Antibody variants against a Streptomyces phosphopantetheine attachment site

The target, a phosphopantetheine attachment site from Streptomyces, posed a mixed chemical problem. Its helices and loops placed exposed hydrophobic side chains beside serines and charged groups, so an antibody covering the greasy surface would also displace water from polar neighbours. All structures and binding outcomes here came from a model, and none was measured.

Target sequence: MTEDSVLKAVLAAVREVAPGAEISDDTALIAQRVIDSLSLLSLVSLLEKEFSVTIRDSEILPAHFESPLAVRAFLKSKGC

Starting antibody Fv: VH: QVQLQESGPGLVKPSETLSLTCTVSGFSVSSDQWHWVRQAPGKGLEWLGVILKNGRTSYNTPFTSRLTISVDTSKNQFSLKLSSVTAADTAVYYCARSDRGVLDHWGQGTLVTVSS VL: EIVLTQSPDFQSVTPKEKVTITCRASQSIEDSLHWYQQKPDQSPKLLIKHASTLESGIPSRFSGSGSGTDFTLTINSLEAEDAATYYCQQGFILPFTFGQGTKLEIK

Predicted starting complex, target first:
Amino acid sequence: MTEDSVLKAVLAAVREVAPGAEISDDTALIAQRVIDSLSLLSLVSLLEKEFSVTIRDSEILPAHFESPLAVRAFLKSKGC
Amino acid sequence: QVQLQESGPGLVKPSETLSLTCTVSGFSVSSDQWHWVRQAPGKGLEWLGVILKNGRTSYNTPFTSRLTISVDTSKNQFSLKLSSVTAADTAVYYCARSDRGVLDHWGQGTLVTVSS
Amino acid sequence: EIVLTQSPDFQSVTPKEKVTITCRASQSIEDSLHWYQQKPDQSPKLLIKHASTLESGIPSRFSGSGSGTDFTLTINSLEAEDAATYYCQQGFILPFTFGQGTKLEIK
Repeated sequence: MTEDSVLKAVLAAVREVAPGAEISDDTALIAQRVIDSLSLLSLVSLLEKEFSVTIRDSEILPAHFESPLAVRAFLKSKGC
Repeated sequence: QVQLQESGPGLVKPSETLSLTCTVSGFSVSSDQWHWVRQAPGKGLEWLGVILKNGRTSYNTPFTSRLTISVDTSKNQFSLKLSSVTAADTAVYYCARSDRGVLDHWGQGTLVTVSS
Repeated sequence: EIVLTQSPDFQSVTPKEKVTITCRASQSIEDSLHWYQQKPDQSPKLLIKHASTLESGIPSRFSGSGSGTDFTLTINSLEAEDAATYYCQQGFILPFTFGQGTKLEIK
């Protein structure tokens, strides 16, 4: 996937777990409660399927998921 | 109105598997997130784990190797299995539903005693 | 793991007085702090969600405040039926955690 394609997939996944939320690349997903601890697990499941990666429980941290850009950076560190 | 009811044996022998079922009424078990919480006699509340709508689970760290939470949609139930129990696992076990991190519905609780 | 520390551990209070119970988190949990009441031999009952939102059906003498790390449950004009143990719970990060509880007795 291109770099833009990763971010687009991230935004689509966030919109799926938080329907109707207004989000941009830098939206504070956790701080603004767009996602919570349980919807974060749902988001992780979607991303694992989309990118064919494993995200361990120890990697499900607020710093990795605080914004769509943070999620993209985390996915890049996993080889996406 | 959502109602939760725990069921299962009240006495379990050490080293065996504790098995409990929560029957959900007034709501579909497949539509929400379901938790197990326990409370040892005279002690505080301890969160054990959750199962999500998509079947993904998350377990509290001390229980990751012993705990299994599963759903049976045909019976509108979810269950807990805790293997290799000791006296430290004696507790009242609660099933609960969450909404955005809040445990807003609880079962009445069932005491499980681990004893020879 | 986020540790929640309640204060006091227990308190004996005269009816109609104001009661304050605090919960301190080991790191910021924003407003993801919830309060429960548990009477003897009963399951916990949700009182306050998201730090300050009163759950439907809970008397208005209960209120909550705080954000970040410091949270307070207040009972204005204590009633005899309020004798119970009170727990705070964070839902910010899994695993969910509870405070150790505050037992409230009536003089």

Residues were numbered sequentially along each chain. In the starting model, side chains from both antibody chains surrounded target L38, and some also reached target L41. Hydrogen bonds and salt bridges flanked this helical patch.

The first mutant was heavy-chain G101A in CDR-H3, where glycine only grazed target D36. Predicted affinity rose sharply, and this became the running best. The alanine lay lightly against target D36, S37 and L38. Such faint contacts hardly explained the size of the gain, though the methyl group may have filled a small gap or restrained the loop.

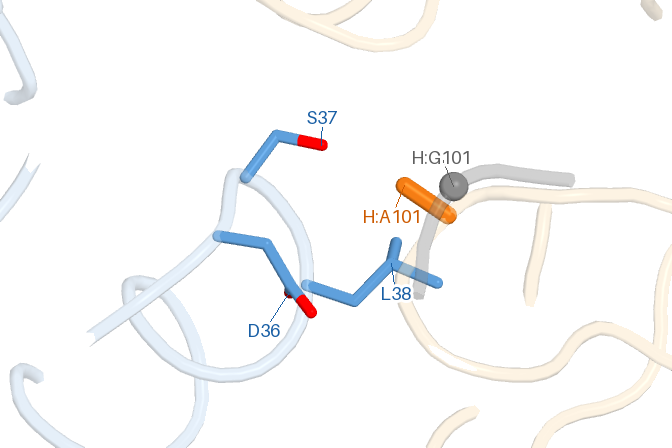
Heavy-chain G101A is shown with the old residue in gray, the new one in orange, and target D36, S37 and L38 in blue. The close-ups each come from a single predicted structure, whose polar contacts are dashed; only those that persist from model to model count as bonds in the text.

Light-chain F92D replaced a CDR-L3 ring that rested on target I30. The mutant ranked far worse and was dropped. The model could not settle on a bound arrangement. A likely cause was the exchange of hydrophobic packing for a carboxylate, which is costly to strip of water.

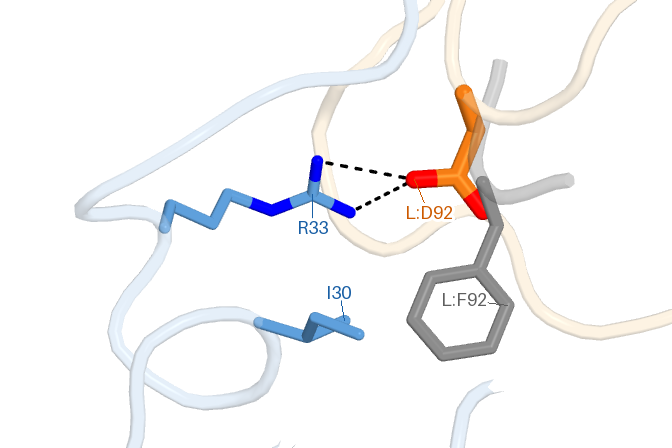
Light-chain F92D is shown with target I30 and R33.

Light-chain G91S changed a CDR-L3 residue that made a backbone hydrogen bond to target S37. Predicted affinity was higher, and the mutation joined heavy-chain G101A in the running best. Serine kept the bond, while heavy-chain A101 now packed against target L38. The benefit may therefore have been indirect, through better seating of the neighbouring loops.

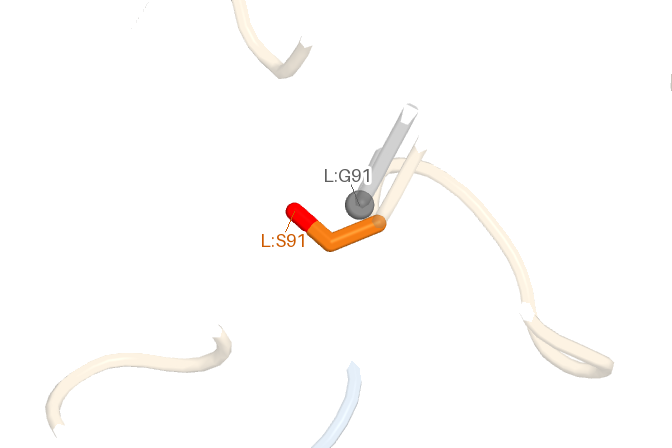
Light-chain G91S is shown with no target residue near enough to be drawn.

Heavy-chain R56H altered a CDR-H2 arginine that lay against target L41, hydrogen-bonded to target S45 and formed a salt bridge with target E48. Predicted affinity fell, so arginine stayed. Histidine made no lasting target contact, and the hydrogen bond from heavy-chain N54 to target S45 also disappeared. The shorter, mostly neutral side chain probably lacked the necessary reach and charge.

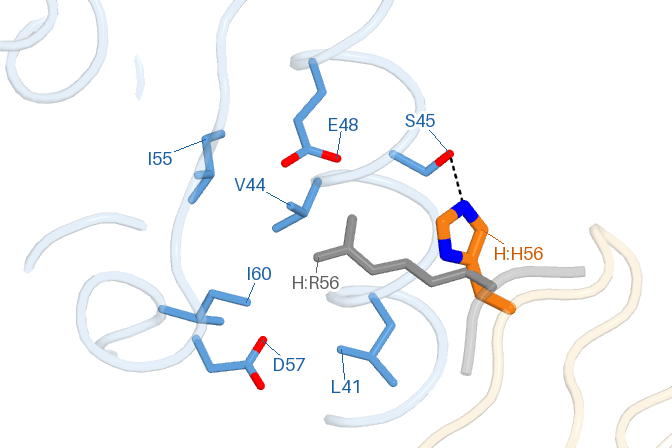
Heavy-chain R56H is shown among target residues including L41, S45, E48 and D57.

In CDR-L3, light-chain I93K put a charge where isoleucine had touched target P62. The predicted effect was strongly negative, and the running best stood. The antibody adopted a different pose, with the lysine against target K78. Lysine was perhaps a poor partner for the nonpolar proline ring, although the shift made a single cause hard to assign.

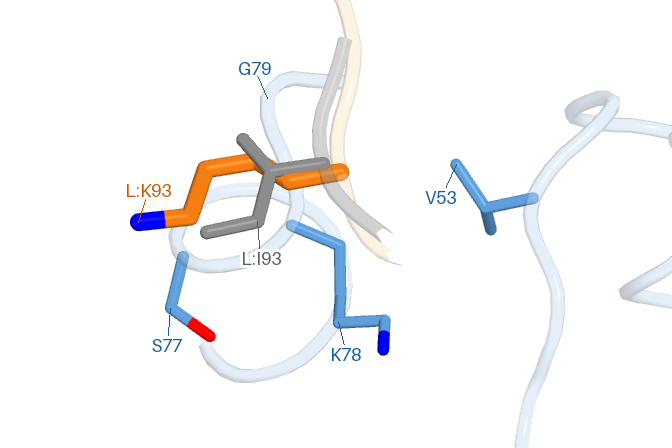
Light-chain I93K is shown near target V53, S77, K78 and G79, with the old binder laid onto the new pose.

Light-chain L94F enlarged a CDR-L3 residue that packed against target L38 and L41. This mutant ranked much lower and was set aside. No reliable pose emerged. Since both side chains were hydrophobic, shape was the likelier problem: a broad, rigid ring may not have fitted where the branched leucine did.

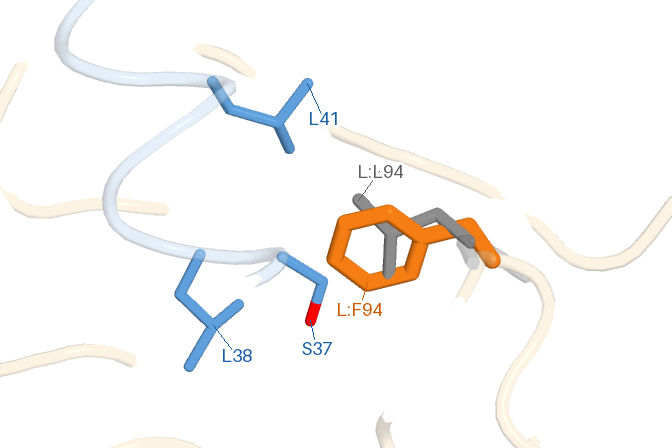
Light-chain L94F is shown with target S37, L38 and L41.

Heavy-chain L52F made the same substitution in CDR-H2, at a leucine that also contacted target L38 and L41. Predicted affinity fell steeply, and leucine was retained. The placement of the antibody became uncertain, which suggested that this side of the leucine patch also had little room for a ring.

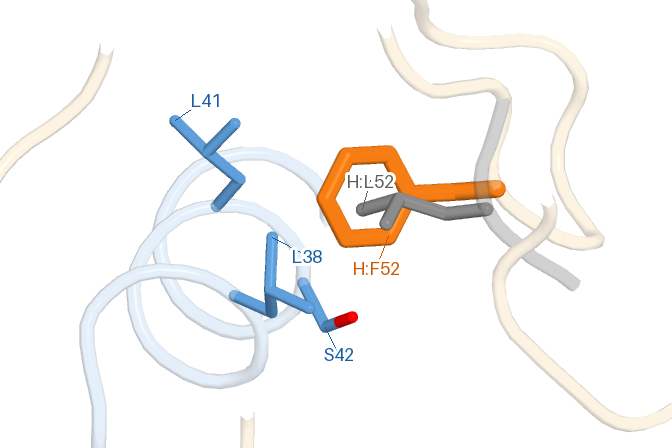
Heavy-chain L52F is shown with target L38, L41 and S42.

Light-chain I93F put an aromatic ring in place of the CDR-L3 isoleucine beside target P62. Predicted affinity was about unchanged, and the mutation was not carried forward. Phenylalanine preserved the proline contact, although heavy-chain V50 lost its packing against target L38. Taken with the lysine mutant, this suggested that the position tolerated nonpolar bulk better than positive charge.

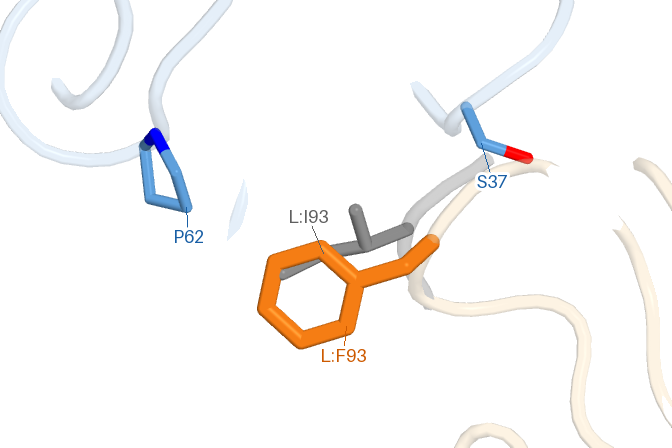
Light-chain I93F is shown with target S37 and P62.

Heavy-chain L52K placed a flexible, charged side chain where the CDR-H2 leucine met target L38 and L41. The mutant ranked far worse and was discarded. The model gave no dependable complex, possibly because an amine was unfavourable against the target leucines. With phenylalanine also disfavoured, the position appeared to need both hydrophobicity and a leucine-like shape.

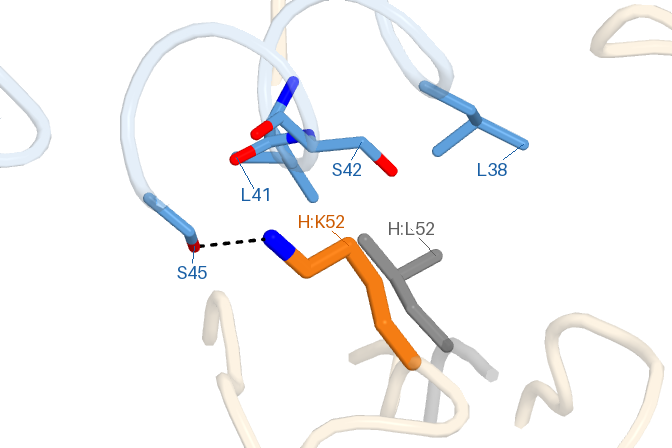
Heavy-chain L52K is shown with target L38, L41, S42 and S45.

Light-chain E30I changed a CDR-L1 glutamate that, in the running best, only brushed target I30 and A31. The predicted effect was positive, and the mutation was added to the running best. The new isoleucine packed against target A31, while heavy-chain N54 lost its hydrogen bond to target S45. A hydrophobic side chain probably suited this nonpolar stretch of target loop better than a carboxylate.

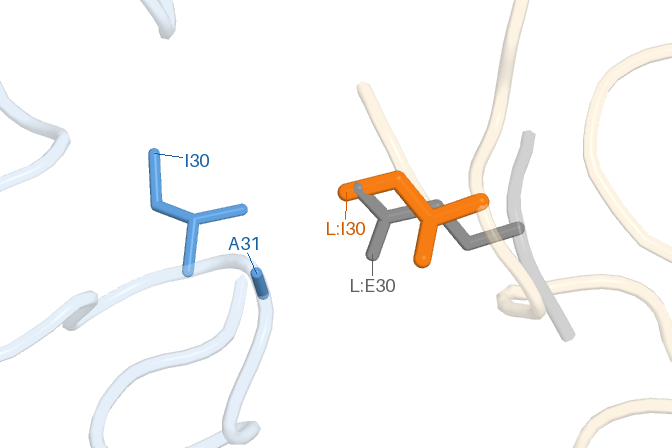
Light-chain E30I is shown with the target's I30 and A31.

Heavy-chain R56Y substituted tyrosine for the CDR-H2 arginine that engaged target L41, S45 and E48. Predicted affinity was lower, leaving the running best as it was. Tyrosine still packed against target L41 but made neither the hydrogen bond nor the salt bridge. As with histidine, the loss of arginine's polar interactions was a plausible cause.

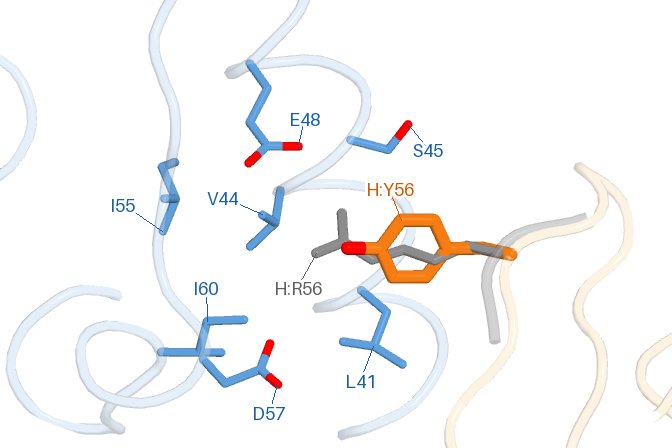
Heavy-chain R56Y is shown among target residues including L41, V44, S45 and E48.

Light-chain D31S removed the CDR-L1 carboxylate that formed a salt bridge with target R33. The mutant ranked about level with the running best, and aspartate was kept. Serine only skimmed target R33, and light-chain F92 lost a contact it had been making with target P62. Meanwhile, heavy-chain N54 regained its hydrogen bond to target S45, and heavy-chain R56 formed a salt bridge with target D57. These changes may have cancelled, or the original bridge may have contributed little.

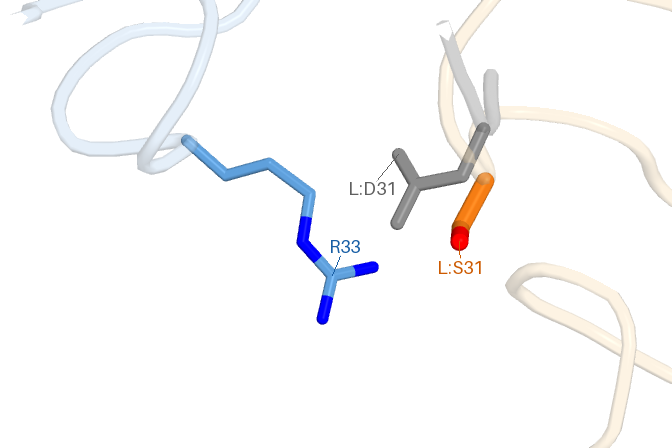
Light-chain D31S is shown with target R33.

Heavy-chain N54Y enlarged a CDR-H2 residue that was then in only faint contact with target S42 and S45. It ranked worse and was not kept. Tyrosine hydrogen-bonded to target E16 and packed against target S42 and L46, while heavy-chain R56 gained a salt bridge to target D57. However, that arginine lost its hydrogen bond to target S45, light-chain I30 left target A31, and light-chain F92 left target P62. Accommodating the ring seemed to disturb the fit across the interface.

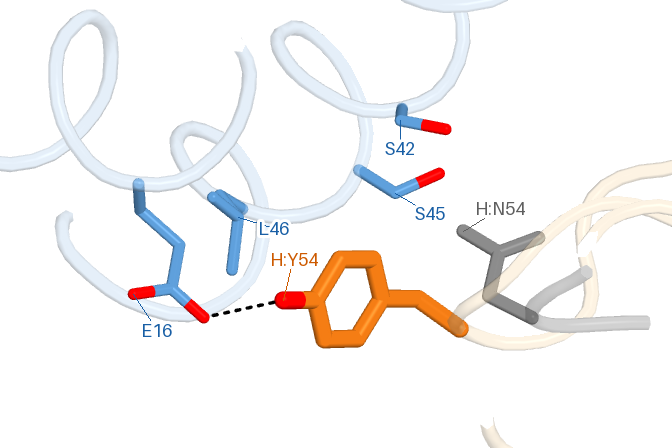
Heavy-chain N54Y is shown with target E16, S42, S45 and L46.

Light-chain H50E introduced an acid in CDR-L2, where histidine lay against target R33. The predicted effect was roughly neutral, so histidine remained. Glutamate formed a salt bridge with target R33, and heavy-chain N54 recovered its hydrogen bond to target S45. The charge pairing may only have repaid the lost packing and the cost of shedding water.

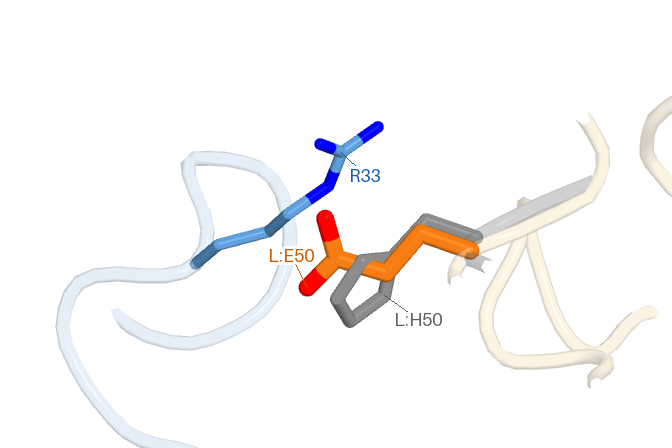
Light-chain H50E is shown with target R33.

Light-chain F96A removed a CDR-L3 ring that packed against target L38. Predicted affinity was much lower, and phenylalanine was retained. Alanine had no persistent contact with the target and probably left a gap in the pocket around that leucine.

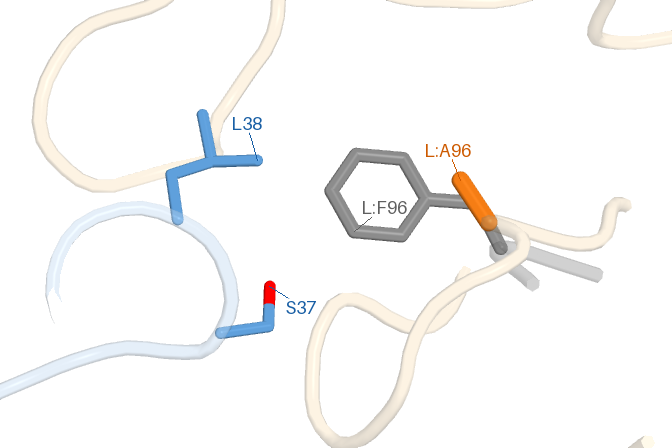
Light-chain F96A is shown with target S37 and L38.

The best design overall was heavy-chain G101A + light-chain G91S + light-chain E30I. It ranked far better than the start, and its interface was predicted with confidence.

Final antibody Fv: VH: QVQLQESGPGLVKPSETLSLTCTVSGFSVSSDQWHWVRQAPGKGLEWLGVILKNGRTSYNTPFTSRLTISVDTSKNQFSLKLSSVTAADTAVYYCARSDRAVLDHWGQGTLVTVSS VL: EIVLTQSPDFQSVTPKEKVTITCRASQSIIDSLHWYQQKPDQSPKLLIKHASTLESGIPSRFSGSGSGTDFTLTINSLEAEDAATYYCQQSFILPFTFGQGTKLEIK

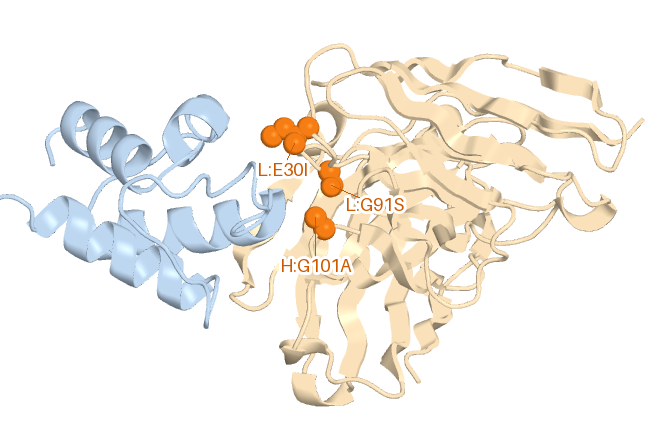
The whole final complex is shown with the target in pale blue, the binder in pale orange, and the side chains that differ from the start as orange spheres.

The predictions favoured a closely fitted, largely hydrophobic pocket around target L38, lined by heavy-chain Q33, H35, V50, L52 and A101 and light-chain L94 and F96, of which the first three were never varied. Leucine was preferred at heavy-chain 52 and light-chain 94, which also met target L41, and phenylalanine at light-chain 96. Small side chains outranked glycine in the nearby loops, with alanine at heavy-chain 101 and serine at light-chain 91.

Around that pocket, the predictions favoured nonpolar residues at light-chain 30, 92 and 93, facing target A31, I30 and P62, and arginine at heavy-chain 56 to span target L41, S45 and E48. Adding or removing a salt bridge to target R33 made little predicted difference. The changes to avoid, by these predictions, were charges against the nonpolar patches, rings in place of the pocket leucines or heavy-chain R56, a bulky residue at heavy-chain 54, and loss of the ring beside target L38.